# Editing a nanobody against a Nocardioides winged helix-turn-helix protein

A glutamate near the end of a helix marked this site on the target, a winged helix-turn-helix domain-containing protein from Nocardioides. In the starting model, it was hydrogen-bonded to tyrosines from CDR1 and CDR2 of the binder, a 118-residue nanobody. Nothing here was measured: the structures were computed, and each effect on binding is a prediction drawn from the modelled interface.

Target sequence: MIEVQDVRLDPETRRTWRGTEEVVLSRKEFDLVRALMERAGDIVSRDELMRDVWGTTFWTSSKTIDVHLGWVRRKLGDDSRHPRLITTIRGRGLRFETEDRTG

Starting nanobody: EVQLQASGGGLVQPGGSLRLSCAASGIIVSKVYMSWYRQAPGKQREVVATITLDGRLYYQDSVEGRFTISRDMAKNTVYLQMNSLKPEDTAVYFCNARVLSRRSPSYWGQGTQVTVSS

A model of the two together, with the target as the first chain:
Amino acid sequence: MIEVQDVRLDPETRRTWRGTEEVVLSRKEFDLVRALMERAGDIVSRDELMRDVWGTTFWTSSKTIDVHLGWVRRKLGDDSRHPRLITTIRGRGLRFETEDRTG
Amino acid sequence: EVQLQASGGGLVQPGGSLRLSCAASGIIVSKVYMSWYRQAPGKQREVVATITLDGRLYYQDSVEGRFTISRDMAKNTVYLQMNSLKPEDTAVYFCNARVLSRRSPSYWGQGTQVTVSS
């Protein structure tokens, strides 16, 4: 069981929760959240995520990751303009925040 | 009490190799997330490699294929094997242990200097 903020993720059962509510993620959505949460607080580049989640850096990764990020944000109740969980760091990558927003 | 002792740094020529060691006490290295970070002068500390509880390996793009993180359960030690070293790998390297649970404690070792220059 992995927990960062109020998000819990179980790699054995592939189940995810936000607070007390279970959230159903697709396989790639789960793998994306897991890859970010296991490096919570660190910036993970889109090329790293393509390798870690999709197994390749061969094609442009930006569209695939951004579509899945949008779905993940909606399912977890995270606001893309004022994110509390997953922050986009322009030119660098994505970061799963270890504390709510200001931190 | 948790202590992490990093060692193995030094001066090496481009193309050379070094192995860093992080000996842990007060925790079991297979029960936490173990990572190597580095910090070059004037730059932010960045994660270069992570080994998870179940042995998954994560690497920064710039070191993928050149660096290998591993652990030795009998010695309670985590290693970073650094091959094909480049001047841009010059930094102080730190090992880190953390539990990914609510209010996760995080533990840092002292750094070890790696310098890659001709």

Residues are numbered sequentially along each chain, without an antibody numbering scheme. Every edit was made in the binder, and each mutant was compared with the parent sequence, meaning the strongest predicted binder up to that point.

## Mutant 1: S101G

Binder S101, in CDR3, only grazed E3 on a strand of the target. With S101G in place, predicted binding was much weaker than for the parent sequence, and the edit was dropped.

G101 formed backbone hydrogen bonds with target E3 and Q5, but the pose shifted. Binder L100 lost its contact with target I2 and its backbone bond to E3, while binder R102 stopped resting against E3. In this setting, glycine's flexibility may have cost the neighbors more than the new bonds returned.

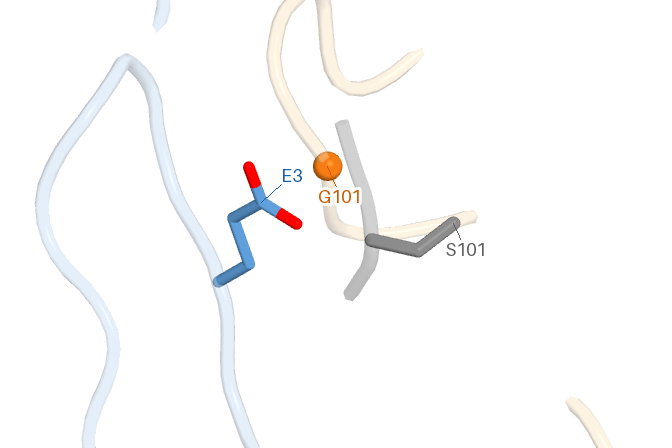
S101G near target E3, with the old side chain in gray, the new one in orange and target residues in blue. Throughout, dashed lines are the polar contacts of just the one model drawn; the description keeps to bonds found in a majority of the models.

## Mutant 2: R56Q

Binder R56, in CDR2, lay close to target R34, another positive charge. Incorporating R56Q was predicted to reduce affinity sharply, so arginine stayed.

The mutant could not be placed reliably on the target, leaving no new contacts to inspect. Removing an apparent repulsion was not enough, perhaps because the arginine also offset nearby negative charges on binder D54 and target E38.

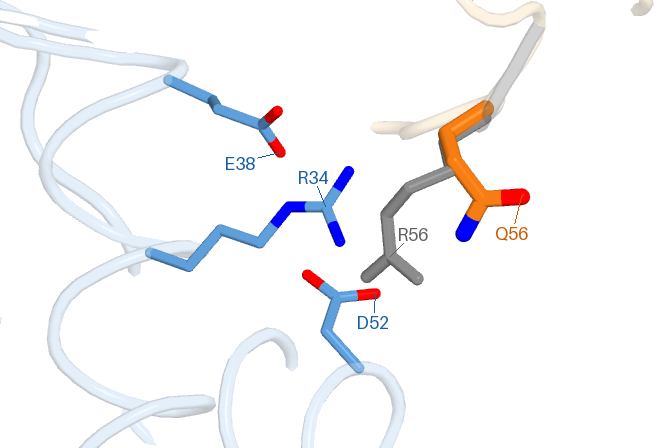
R56Q overlaid on the parent's pose, with target R34, E38 and D52.

## Mutant 3: P105L

Binder P105, late in CDR3, had no consistent contact with the target. The P105L change seemed to help predicted binding, and this mutant became the parent sequence.

L105 made no lasting contact either, so the interface does not explain the gain. Proline restricts the backbone, and replacing it may have let the loop settle more comfortably.

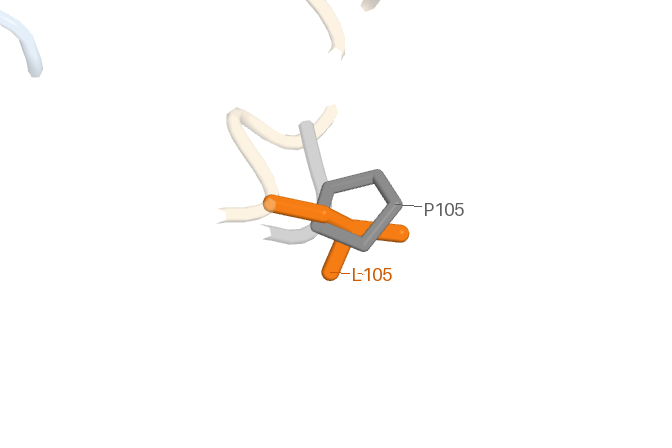
P105L, with no target residue close enough to be drawn.

## Mutant 4: D54S+S101L

Binder D54, in CDR2, formed a salt bridge with target R34 while sitting near the like-charged target E38. Binder S101 just brushed target E3. The expected effect of D54S+S101L on affinity was detrimental, and neither edit was kept.

S54 only skimmed R34, and L101 made glancing contact with target M1 and E3. Binder R56, which lay against R34 in the parent, lost that contact. The missing salt bridge is a plausible cause, although the paired edits cannot be judged separately.

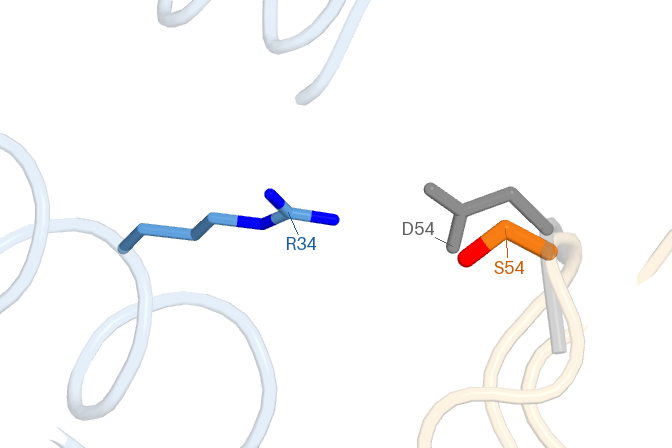
D54S beside target R34.

## Mutant 5: D54F

This edit replaced the same aspartate, the binder's salt-bridge partner for target R34, with an aromatic ring. Against D54F, the parent sequence was predicted to be by far the better binder, and it was retained.

F54 settled against target I2 and P11. Binder R56 gained a hydrogen bond to the backbone of target D52 but no longer leaned on R34. The new hydrophobic contacts apparently could not replace the charge pairing.

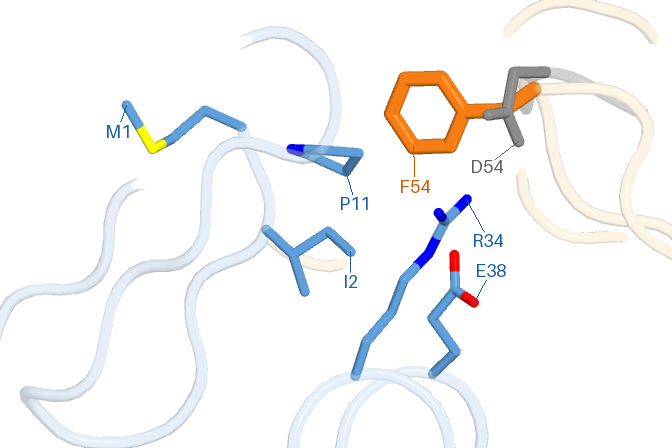
D54F with target M1, I2, P11, R34 and E38.

## Mutant 6: L100H

Binder L100, in CDR3, nestled against target I2 and E38 and shared a backbone hydrogen bond with target E3. With L100H in place, modelled binding was much weaker than for the parent sequence, so leucine remained.

No dependable bound arrangement emerged. Histidine is flatter and more polar than leucine, and probably suited this partly nonpolar surface poorly.

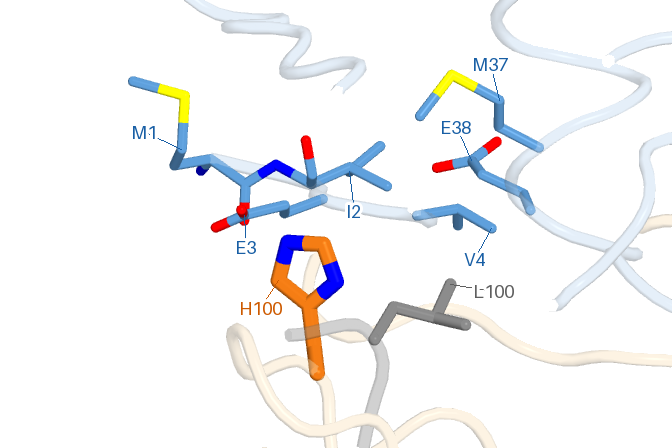
L100H overlaid on the parent's pose, with target M1, I2, E3, V4, M37 and E38.

## Mutant 7: S104V

Binder S104, in CDR3, made no persistent contact with the target. Incorporating S104V was predicted to boost affinity, and it joined P105L in the parent sequence.

V104 rested against target V4 and T98, and the surrounding contacts rearranged. Binder L100 moved onto V4, giving up target I2, E38 and its backbone bond to E3. Binder R102 now lay against target Q5 and formed a backbone hydrogen bond with it. Valine is nonpolar and favors extended backbones, so it may have both covered V4 and helped CDR3 align with the target's strand.

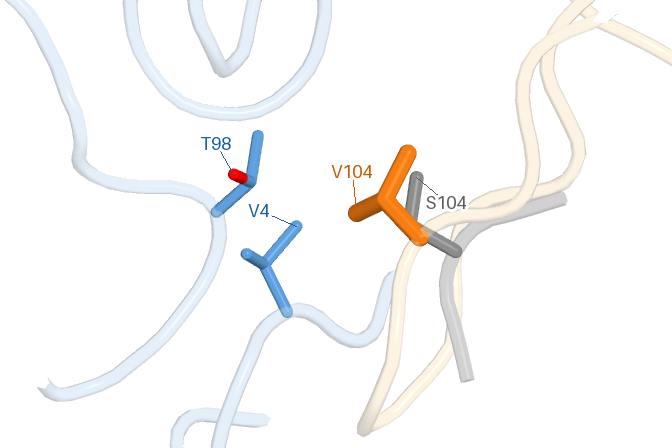
S104V with target V4 and T98.

## Mutant 8: D54I

Binder D54 still paired with target R34 and lay near target E38. The D54I change seemed to hurt predicted binding badly and was discarded.

I54 found no stable contact, and binder R56 again lost its hold on R34. Serine, phenylalanine and isoleucine differ widely in size, yet each mutant lost both the salt bridge and that neighboring contact. The shared problem was most likely the missing negative charge.

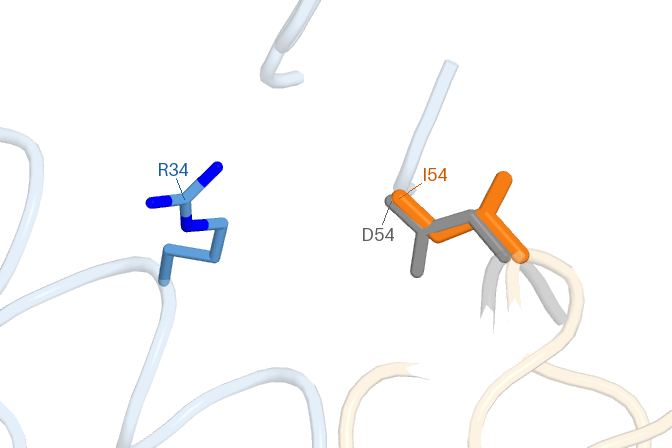
D54I near target R34.

## Mutant 9: L100R

Binder L100 now sat against target V4. The expected effect of L100R on affinity was strongly detrimental, and the parent sequence was unchanged.

R100 reached the backbone of target E38 with a hydrogen bond, but the contact with V4 was gone. Although the target is acidic here, this position seemed to need nonpolar bulk more than a positive charge.

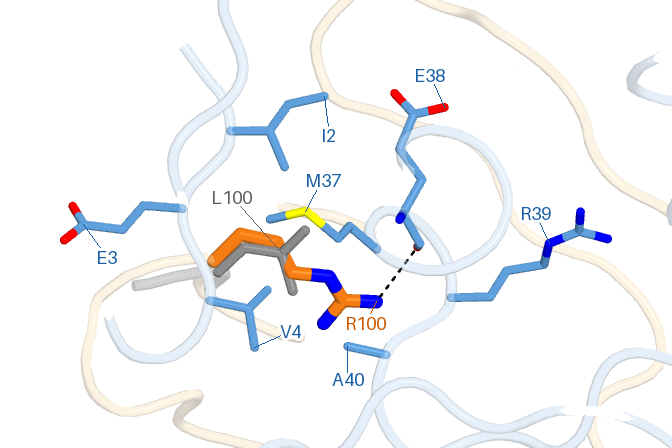
L100R with target I2, E3, V4, M37, E38, R39 and A40.

## Mutant 10: R56D

In the current parent, binder R56 lay against target R34 despite their like charges and formed a salt bridge with target E38. If R56D went ahead, the parent sequence was expected to remain much the better binder, so the edit was left out.

D56 did form a salt bridge with R34, but it also put a negative charge near E38. Farther away, binder D61 stopped resting against target E48. Together with R56Q, this suggests that a positive partner for E38 mattered more than avoiding repulsion from R34.

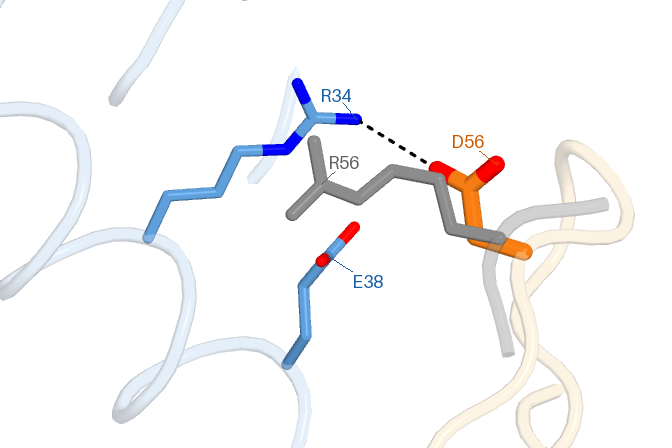
R56D with target R34 and E38.

## Mutant 11: Y58R+V104S

Binder Y58, in CDR2, spread across target A35, E38, R39 and D52 and hydrogen-bonded to E38. Binder V104 touched target V4 and T98. With Y58R+V104S in place, predicted binding was far weaker than for the parent sequence, and both edits were rejected.

The mutant had no well-defined position on the target. Returning to serine undid an earlier gain, but designs with S104 had docked before. That casts suspicion on losing the tyrosine's broad ring, though Y58R was not tested alone.

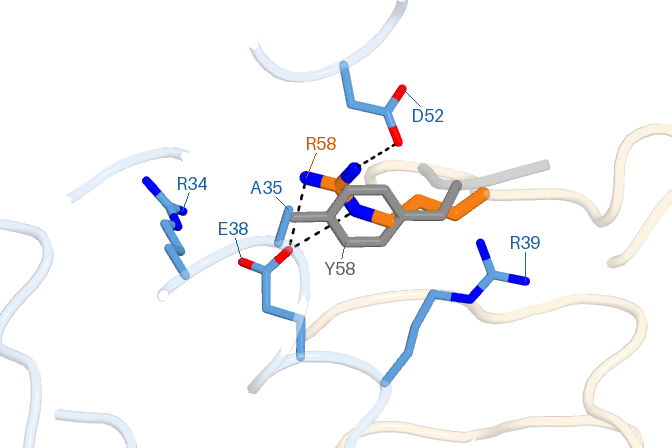
Y58R with target R34, A35, E38, R39 and D52.

## Mutant 12: L100G

This edit removed the binder side chain that lay against target V4 at position 100. Incorporating L100G was predicted to reduce affinity severely, and it was not carried forward.

G100 made only faint contact with target E3. Binder R98 traded its hydrogen bond to the backbone of target A40 for one to M37 and lost its salt bridge with target D42. Binder Y33 also lost its hydrogen bond to target E38. Leucine may therefore have supported the surrounding polar contacts as well as filling space.

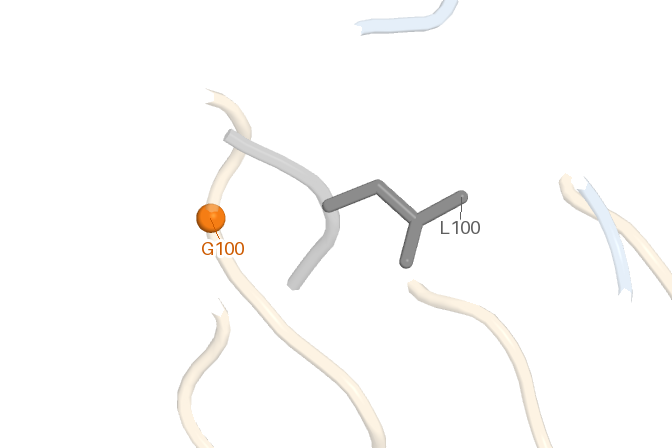
L100G, with the earlier binder overlaid on the mutant's pose and no target residue close enough to be drawn.

## Mutant 13: Y58N+V104N

Asparagine replaced both binder Y58, which covered target A35, E38, R39 and D52, and binder V104, which met target V4 and T98. The Y58N+V104N change seemed to hurt predicted binding greatly, so the parent sequence stood.

No trustworthy complex was obtained. Asparagine can form hydrogen bonds, but it offers neither tyrosine's wide face nor valine's nonpolar surface. Either loss, or both, could have been responsible.

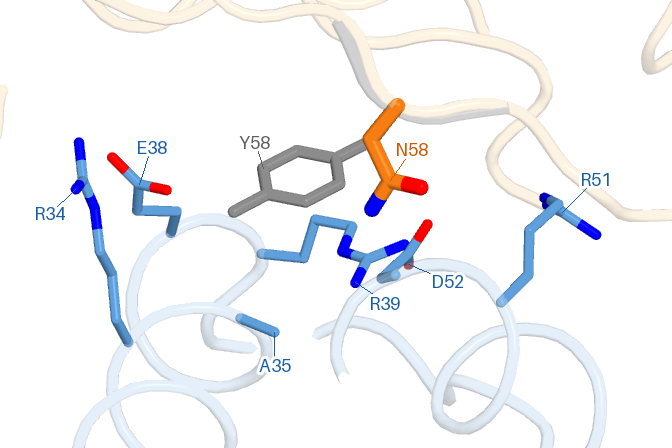
Y58N overlaid on the parent's pose, with target R34, A35, E38, R39, R51 and D52.

## Mutant 14: R98K+S101G

Binder R98, in CDR3, formed a salt bridge with target D42 and a hydrogen bond to the backbone of target A40. Binder S101 by now shared a backbone hydrogen bond with target E3. The expected effect of R98K+S101G on affinity was beneficial, and both edits entered the parent sequence.

K98 kept the salt bridge but not the bond to A40. G101 bonded through its backbone to both E3 and Q5 of the target, as it had in mutant 1. This time, binder L100 had already moved to target V4, so the loop may have been better arranged for glycine. The lysine could also have contributed, and neither edit can take the credit alone.

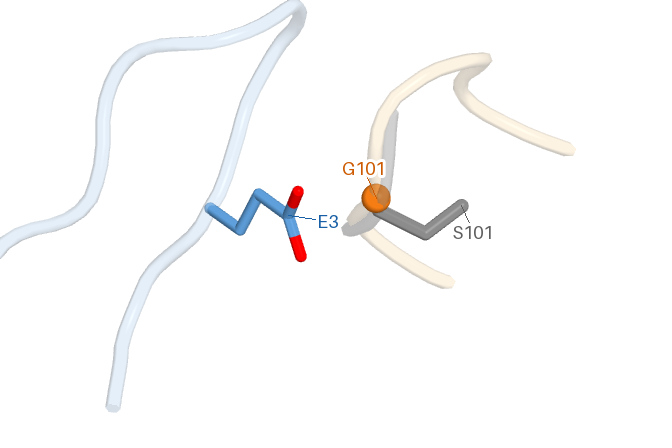
S101G beside target E3.

## Mutant 15: K98N

Binder K98 supplied a salt bridge to D42, in a loop of the target. Compared with K98N, the parent sequence was predicted to bind far better, and lysine was kept.

The modelled placement of this mutant was too uncertain to interpret. Asparagine is short and neutral, so it probably could not stand in for a long, positive side chain reaching toward D42.

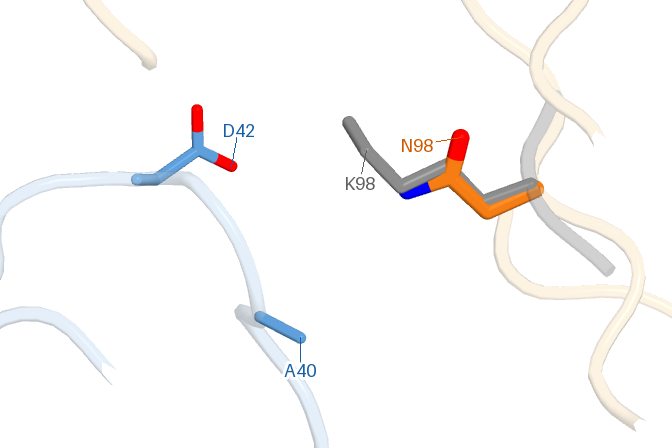
K98N overlaid on the parent's pose, with target A40 and D42.

## Mutant 16: K98Y

Here the binder lysine paired with target D42 gave way to tyrosine. With K98Y in place, computed binding was much weaker than for the parent sequence, and the edit was set aside.

Again there was no convincing docked structure. Tyrosine has reach and can donate a hydrogen bond, but like asparagine it is uncharged. Positive charge, shared by arginine and lysine, appeared to be the requirement.

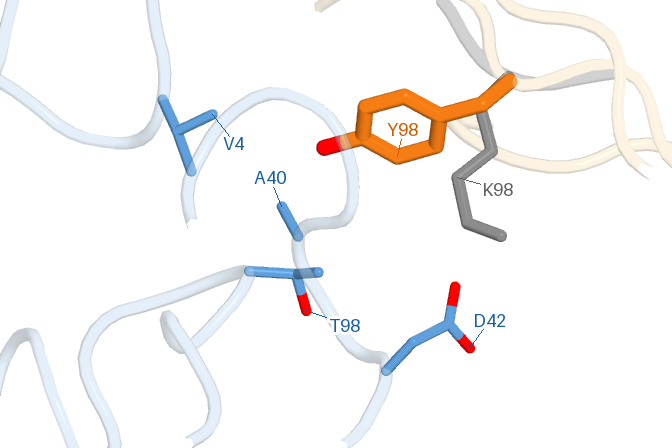
K98Y overlaid on the parent's pose, with target V4, A40, D42 and T98.

## Mutant 17: T50N

Binder T50, in CDR2, lightly touched target E38 and R39. Incorporating T50N was predicted to reduce affinity steeply, so threonine stayed.

N50 grazed target R39 and D42, while the larger changes fell on other binder residues. Y33 lost its hydrogen bond to target E38, Y58 its contact with target A35, and K98 its salt bridge with D42. Despite touching little itself, threonine may have had the right shape to keep these side chains in place.

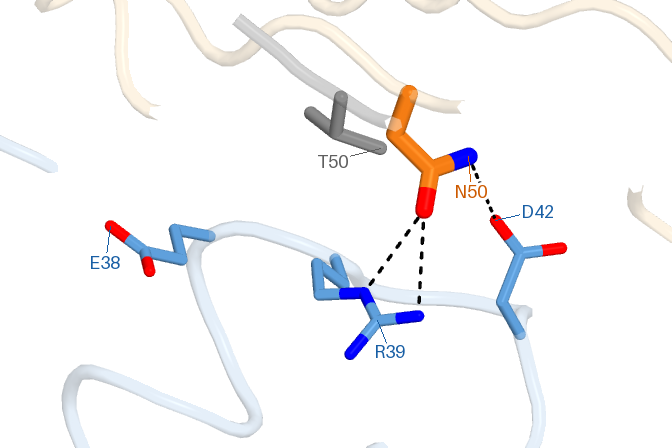
T50N with target E38, R39 and D42.

## Mutant 18: G101L

Binder G101 was hydrogen-bonded, backbone to backbone, with target E3 and Q5. The G101L change seemed to hurt predicted binding, and glycine was retained.

L101 kept the bond to E3 but not to Q5, and binder L100 regained its early contacts with target I2, E3 and E38. Meanwhile, binder Y58 lost contact with target A35, and binder K98 lost its salt bridge with target D42. The bulkier residue seemed to push CDR3 toward its older arrangement, at a cost elsewhere.

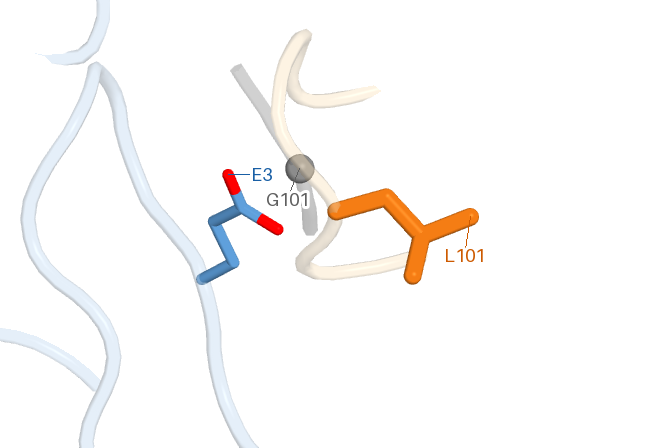
G101L beside target E3.

## The resulting design

The best design was mutant 14, carrying R98K+S101G+S104V+P105L. It was predicted to bind far better than the starting nanobody, with a confidently modelled interface.

Final nanobody: EVQLQASGGGLVQPGGSLRLSCAASGIIVSKVYMSWYRQAPGKQREVVATITLDGRLYYQDSVEGRFTISRDMAKNTVYLQMNSLKPEDTAVYFCNAKVLGRRVLSYWGQGTQVTVSS

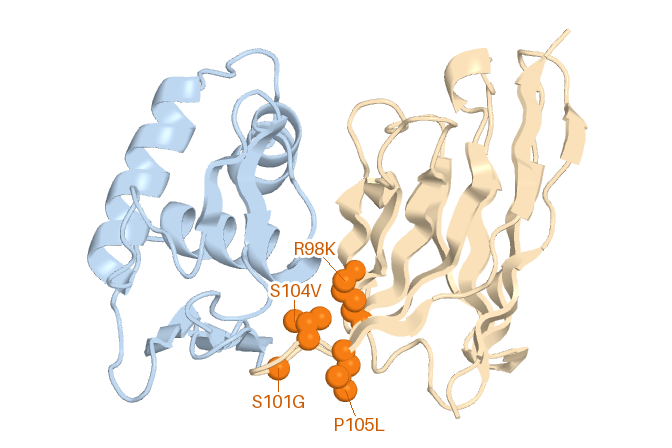
The whole final complex, with the target in pale blue, the binder in pale orange and the side chains that differ from the start as orange spheres.

## What this target wants from a binder

At the helix bearing target R34 and E38, the predictions favored complementary charges: an aspartate at binder 54 for R34 and an arginine at 56 for E38. Binder Y33 and Y58 hydrogen-bonded to E38, although Y33 was never edited and Y58 only in pairs. At target D42, the predictions favored lysine or arginine at binder 98, with threonine at 50 nearby.

Along target E3 to Q5, they favored backbone pairing supported by nonpolar side chains. That meant leucine at binder 100 against target V4, valine at 104 against target T98, and leucine over proline at 105. Glycine at 101 was favored only alongside the other CDR3 edits.

Further contacts in the final model went untested. These included binder Y37 and V47 at target D42, binder Y59, D61 and E64 at target R51, binder Q44 at target R92, and binder R103 at target E99.

The predictions argued against neutralizing binder positions 54, 56 or 98, reversing the charge at 56, or putting a polar residue or glycine at 100. They also disfavored asparagine at 50 and leucine at 101. A new contact was no guarantee of better predicted binding when established ones were lost along with it.